User: What is the target, and where does the binder sit?

Model: It is a redoxin domain-containing protein from Colwellia, possibly just one domain of it. The binder's second strand pairs with a target loop, while its N-terminal loop and helix cover neighbouring surfaces. Every structure and binding effect here is computed, not measured.

User: Here is the target: MNMSAIKQVTLQLFLITLLSMSSTLALAQGEVFTKVAFEQVKSKYKGQRWLMLMWSIDCPPCMKELSLIQKLRKEKPSLTVVIVNTDADEESFSEVRKILTQFELQDLDNYYFADGEADSSRYIIDPSWYGELPRSYFVEPNATFHGKSGLIAESFLKKWFQI

And the starting binder: QDPDFDDDYLVFEFERPNGSIIRYAAPVDPDSPDYDEDVYEMLQEAADSGLTPNGDARLRRVLRRRR

In silico complex, binder last:
Amino acid sequence: MNMSAIKQVTLQLFLITLLSMSSTLALAQGEVFTKVAFEQVKSKYKGQRWLMLMWSIDCPPCMKELSLIQKLRKEKPSLTVVIVNTDADEESFSEVRKILTQFELQDLDNYYFADGEADSSRYIIDPSWYGELPRSYFVEPNATFHGKSGLIAESFLKKWFQI
Amino acid sequence: QDPDFDDDYLVFEFERPNGSIIRYAAPVDPDSPDYDEDVYEMLQEAADSGLTPNGDARLRRVLRRRR
Repeated sequence: MNMSAIKQVTLQLFLITLLSMSSTLALAQGEVFTKVAFEQVKSKYKGQRWLMLMWSIDCPPCMKELSLIQKLRKEKPSLTVVIVNTDADEESFSEVRKILTQFELQDLDNYYFADGEADSSRYIIDPSWYGELPRSYFVEPNATFHGKSGLIAESFLKKWFQI
Repeated sequence: QDPDFDDDYLVFEFERPNGSIIRYAAPVDPDSPDYDEDVYEMLQEAADSGLTPNGDARLRRVLRRRR
């Protein structure tokens, strides 16, 4: 094997590695929120009790909720939380990714409202939701949604998840 | 026993510097312990941080099942 062939193989391996790393970073903020994505997540968790948690980088009490989810996942790793970022601003994506990583929540099902699509995305979830934060949906196994606004108390979440 | 989802709350509306809207839920009674004091601090910080209030607070009521 000559030096030229070694250099080409080394470059190809380096490029493959770089592509793999890029894919990991693209998943940190999750998937764009669409009607199809919403139907898929509802189908995925039908038959179990779960929580859909809305948050924004401009919502300090939402950070307390993210921290609380991080804490409760350590106590009960099987709890199901779907996280939805509502900033609808692609300039926010780097801060969104940083926050999700900070709370160790990047491996949950994460969704984000597409840039400029806050109103249409909110309407897909719940036409009666005014868009206020903090906002959560407590979902029964039969797929009944219970909307709740305001900071969620730890005791409320523990009752819901039976911890 | 499932928790009770029937809450009243106030909605405060603000305009961000970029023109987009953010809305906050807060307790009906600002002295109530029902919500964490961080909601009240958030409203204070919004006033200080360049968010522009957009109208008066609105009461939101969740349909209550009684009996």

Would Y9W with A25V outcompete the starting design?

Model: No, it is predicted to lose badly. Binder Y9 hydrogen-bonds to target E132, while binder A25 rests against target E132 and S149 and pairs backbones with target L133. The mutant has no reliable pose. Crowding is plausible, but either mutation could be responsible.

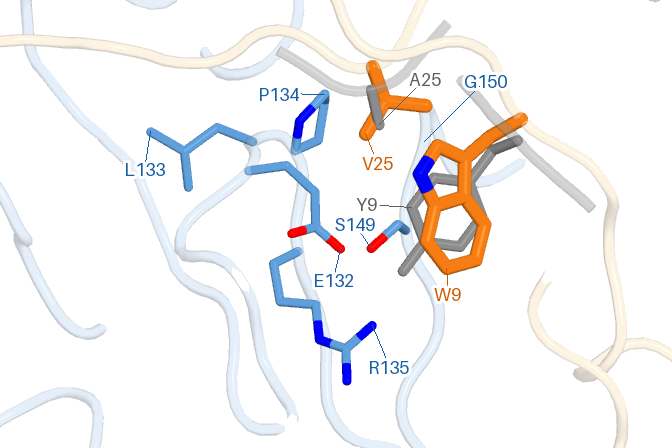
Y9W and A25V near target E132, L133 and S149, with old side chains gray, new ones orange and target residues blue. Here and below, any dashes link polar atoms that lie close in one sampled model; the discussion ignores those that don't recur across predictions.

User: Predict which way Y9Q with R58Y shifts affinity.

Model: Downward, most likely. Binder Q9 hydrogen-bonds to the target's S149 backbone but leaves E132. On the third strand, binder Y58 lies against target Y130, replacing arginine's hydrogen bond. The pose also shifts, making blame hard to assign.

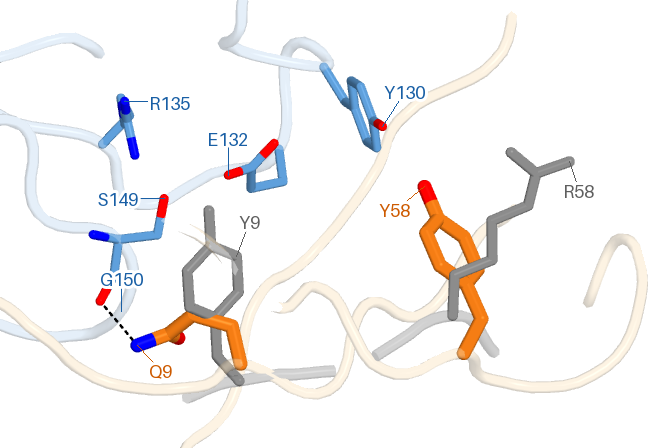
Y9Q and R58Y with target Y130, E132 and S149.

User: Tell me plainly whether V11Y with E13K helps or harms binding.

Model: It harms predicted binding greatly. On the first strand, binder Y11 adds a hydrogen bond to target E132 as binder Y9 loses its own, so the tyrosines may compete. Position 13 loses its faint contact with target Y130, and binder R23 stops hydrogen-bonding to that residue's backbone.

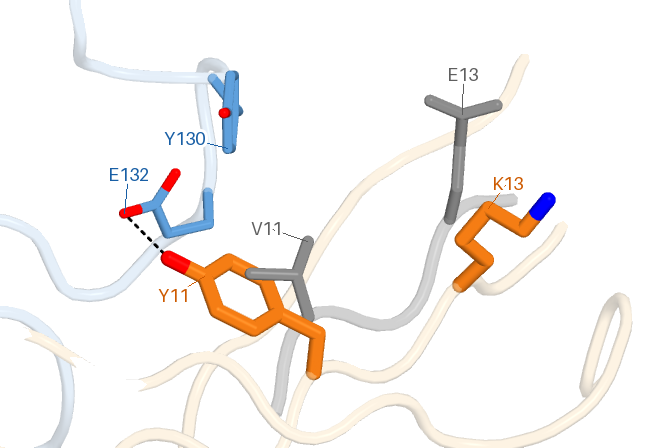
V11Y and E13K beside target Y130 and E132.

User: Does R16V with R60E gain or lose affinity?

Model: It is expected to lose affinity. Binder R16's salt bridge to target D58 disappears, as does binder R60's hydrogen bond to the target's S128 backbone. Neither replacement makes steady contact, and binder I22 also leaves target D58.

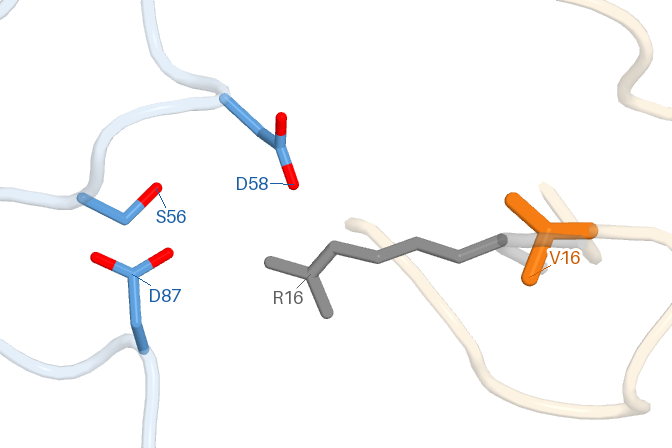
R16V near target S56 and D58.

User: I'm worried R58Y alone might wreck binding. Should I be?

Model: No, predicted binding barely changes. The hydrogen bond to target Y130 goes without replacement, so it seems dispensable. That points to Y9Q, or the combination, for the earlier decline. The starting design stays.

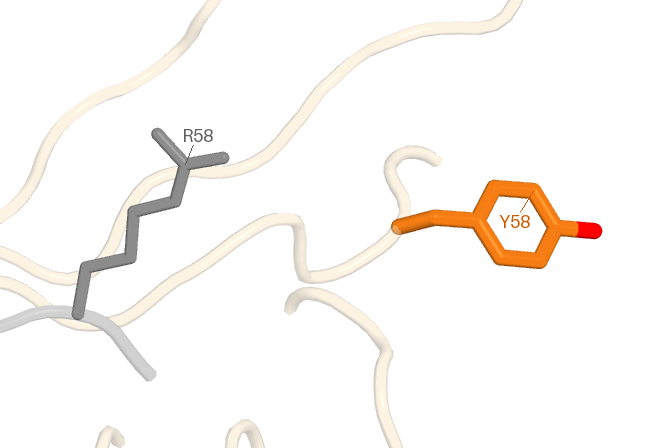
R58Y, with the old binder overlaid on the new pose and no target residue close enough to draw.

User: How does P3L with R60L alter the interaction?

Model: The modelled interaction is enhanced, making this the best design so far. In the N-terminal loop, binder P3 touches only target F156, whereas leucine also reaches K159 and W160. Covering that greasy helical surface plausibly helps, though neither mutation is tested alone. Binder L60 gives up the bond to target S128, suggesting R16V mattered more in the earlier pair.

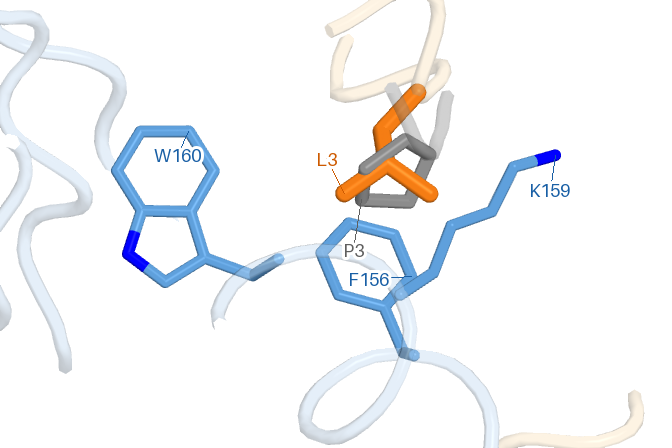
P3L against target F156, K159 and W160.

User: Would R23E with D36K outcompete that design?

Model: No, it would probably lose heavily. Binder E23 keeps its backbone pairing with target L133, but loses arginine's hydrogen bond to target Y130 and puts negative charge beside target E132. In a binder loop, K36 forfeits aspartate's salt bridge to target K64. The pose shifts, and both reversals look electrostatically unfavorable.

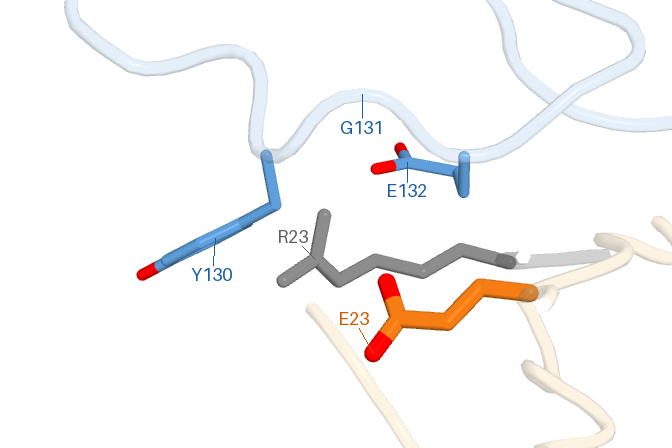
R23E beside target Y130, G131 and E132.

User: Which way does V39T move affinity?

Model: Likely neither way. On the binder's helix, valine touches target P61 and K64. The similarly shaped but more polar threonine keeps only P61, which apparently suffices. The mutation is not kept.

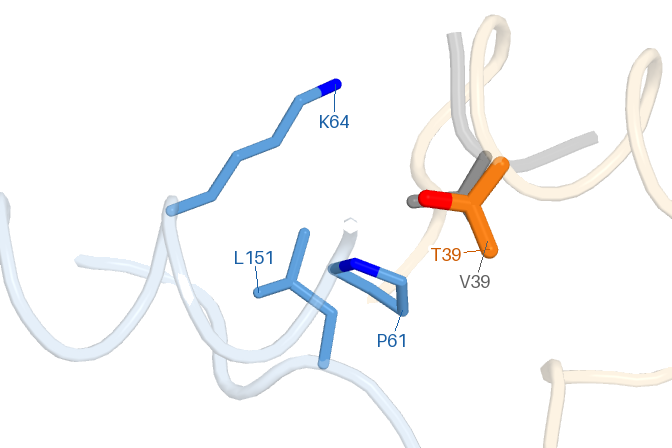
V39T near target P61 and K64.

User: Does L63Q help or harm?

Model: Neither, by prediction, so leucine stays. On the third strand, binder L63 lies against target Y130, which glutamine only grazes. That contact may be minor, or offset by binder P53 and N54 newly touching target P60 and D58.

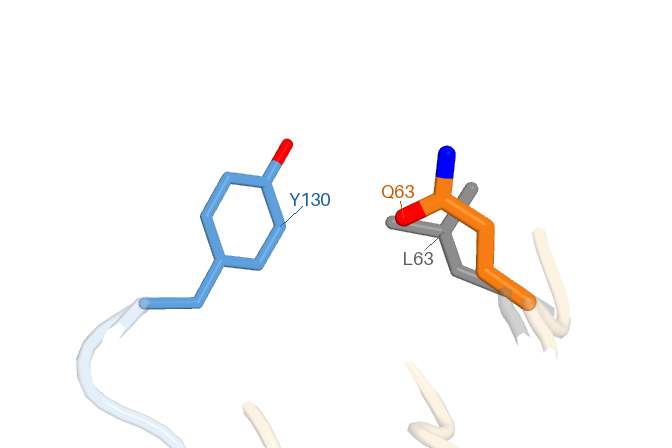
L63Q beside target Y130.

User: Does V11A with A25M gain or lose affinity?

Model: It loses much of its predicted affinity, and no trustworthy pose emerges. Alanine trims binder V11, which touches target Y130 and E132, while methionine adds bulk where binder A25 meets target E132 and S149. Crowding the paired strand is a plausible but unisolated cause.

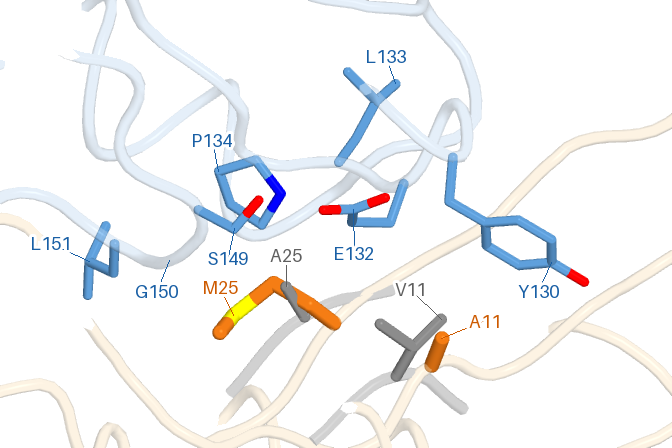
V11A and A25M near target Y130, E132, L133 and S149.

User: Should I worry that V39F might wreck binding?

Model: No, binding looks unchanged in the model. Like threonine, phenylalanine keeps target P61 and loses K64. This helix position seems tolerant of size and polarity, and valine remains.

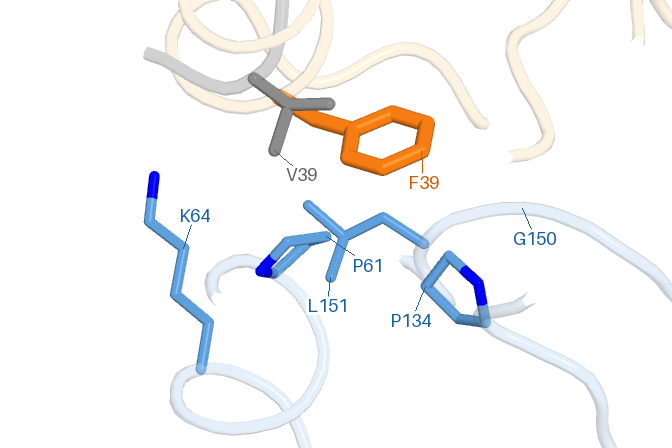
V39F near target P61, K64 and L151.

User: State how Y24K with N54S alters the interaction.

Model: The predicted interaction is diminished. On the second strand, binder K24 still hydrogen-bonds to the target's D58 backbone but lacks tyrosine's packing against C59 and P60. Binder loop position 54 makes no steady contact either way, so the missing ring is the likelier cause.

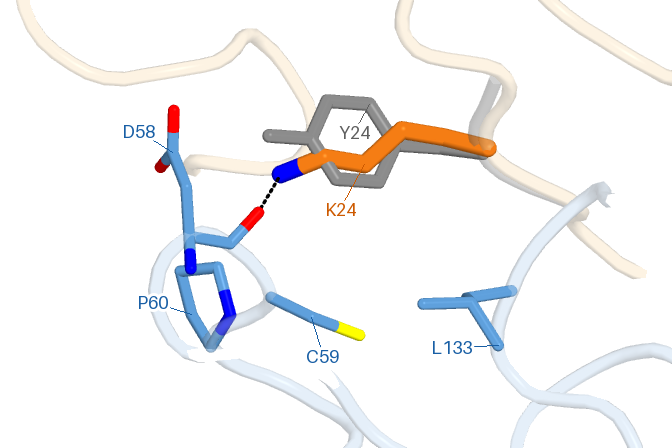
Y24K by target D58, C59 and P60.

User: Would Y9H with E13D outcompete the best design so far?

Model: Plausibly not; they look evenly matched in the prediction, and neither mutation is kept. Binder H9 preserves the hydrogen bond to target E132 that glutamine lost. Binder D13, like glutamate in the best design so far, hydrogen-bonds to target Y130. Retaining both may explain the tie.

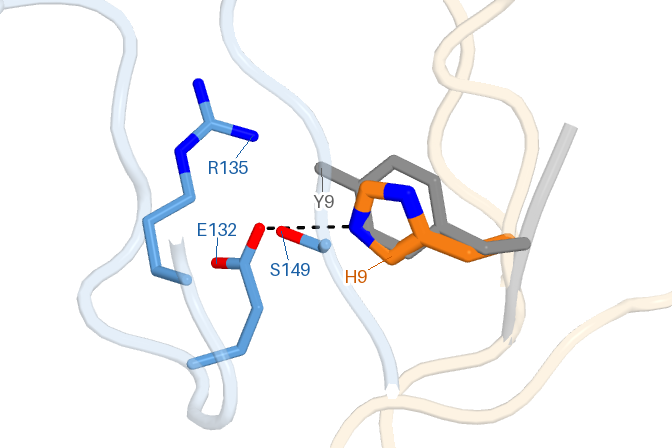
Y9H with target E132, R135 and S149.

User: Predict the direction for Q44I with T52S.

Model: Upward; affinity likely rises, and both mutations carry forward. Neither binder position, 44 in the helix or 52 in a loop, steadily touches the target before or after. The contacts don't explain this gain.

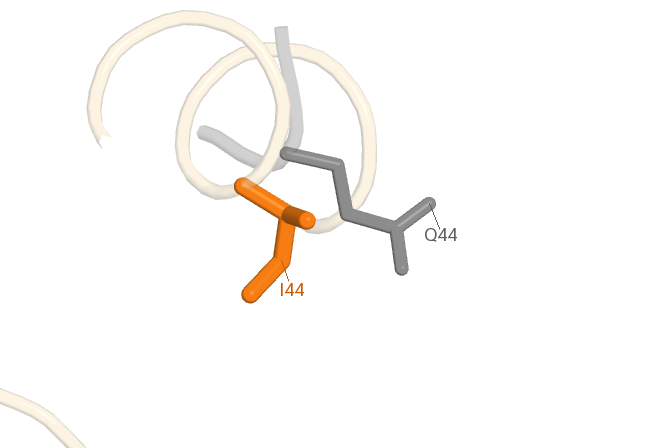
Q44I, with no target residue near enough to draw.

User: Plainly, does D34N help or harm?

Model: It helps predicted binding and is kept. Binder loop residue D34 forms a salt bridge with target K148 and hydrogen-bonds to the target's A153 backbone. Asparagine keeps the hydrogen bond and trades the bridge for packing against target I152 and F156. A neutral amide may suit those hydrophobic neighbours better. Binder F5 also gains a backbone hydrogen bond to target K148.

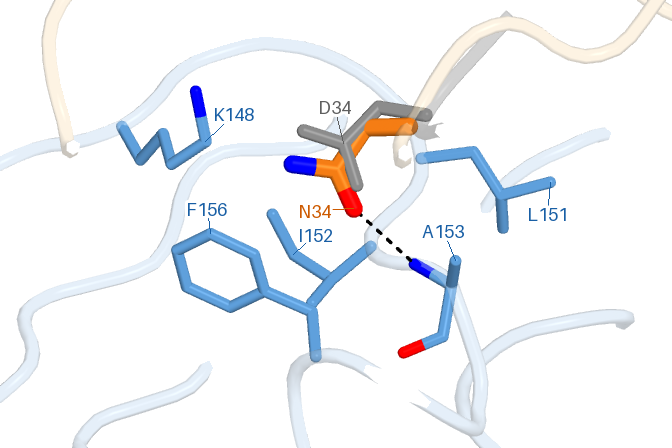
D34N among target K148, I152, A153 and F156.

User: Does D2W with Y9E gain or lose affinity?

Model: It is computed to lose affinity. Binder W2 reaches target F156, K159 and W160, which aspartate did not, but binder L3 leaves F156 and K159, so this looks largely like a swap. Binder E9 keeps target S149 but loses E132, an acid likely to repel it.

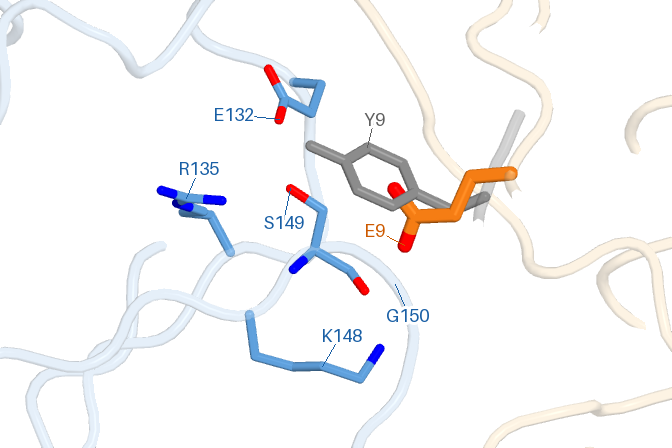
Y9E near target E132, R135 and S149.

User: I'm worried about V11R. Should I be?

Model: No, predicted binding holds level, so valine stays. Arginine keeps valine's contact with target E132, without forming a salt bridge, and adds target Y130. Binder Y9 retains its hydrogen bond to E132, unlike in the V11Y mutant, so extra size alone seems tolerable.

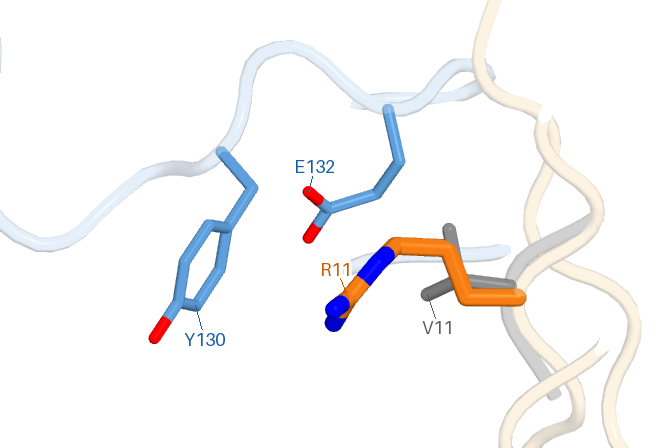
V11R beside target Y130 and E132.

User: How does L3K with A25L alter the interaction?

Model: The modelled interaction is sharply diminished, with no dependable pose. Lysine brings positive charge to where binder L3 covers target F156, K159 and W160, and leucine enlarges binder A25 beside target E132 and S149. Every mutant enlarging position 25 loses its pose, suggesting a tight fit, though each carries another mutation.

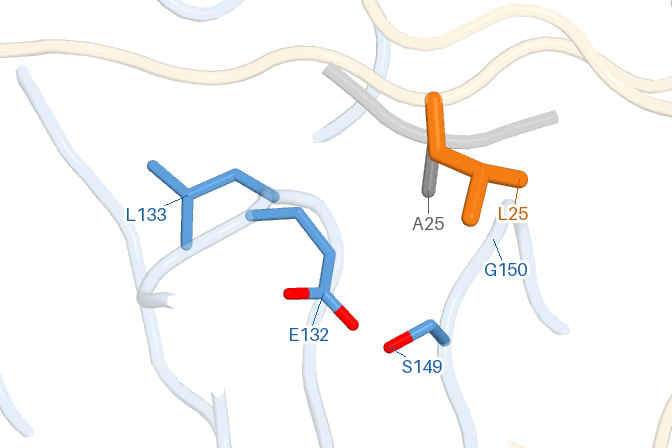
A25L near target E132, L133, S149 and G150.

User: Which design is best overall?

Model: The one carrying P3L, D34N, Q44I, T52S and R60L, predicted to bind far better than the start, with a confidently modelled interface: QDLDFDDDYLVFEFERPNGSIIRYAAPVDPDSPNYDEDVYEMLIEAADSGLSPNGDARLLRVLRRRR

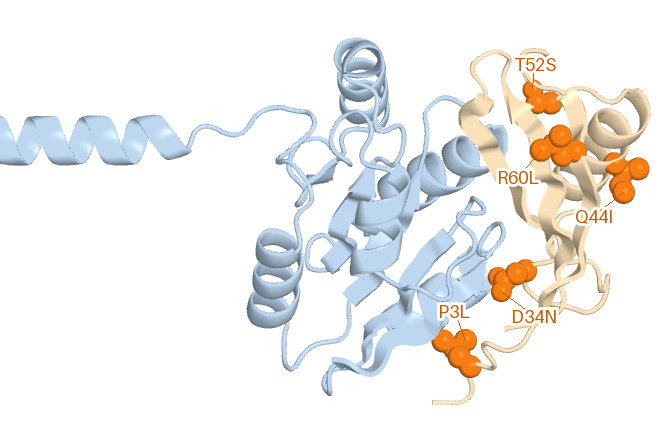
The final complex, with the target pale blue, the binder pale orange and changed side chains as orange spheres.

User: So what does this target want from a binder?

Model: The predictions favor a strand paired with target L133, with small alanine at binder position 25, arginine at 23 beside target Y130 and E132, and tyrosine at 24 against target C59. Binder position 9 seems to need a ring that hydrogen-bonds to target E132, either tyrosine or histidine.

Around that core, they favor hydrophobic binder L3 and F5 on target F156 and W160, neutral N34 by target I152 and A153, and salt bridges from binder R16 to target D58 and binder D36 to target K64. Binder positions 11, 39, 58 and 63 tolerate some change.

They disfavor bulk at binder position 25, acids at 9 or 23 facing target E132, and giving up the charges at 16 or 36. Those warnings come from paired mutations, so each remains an inference.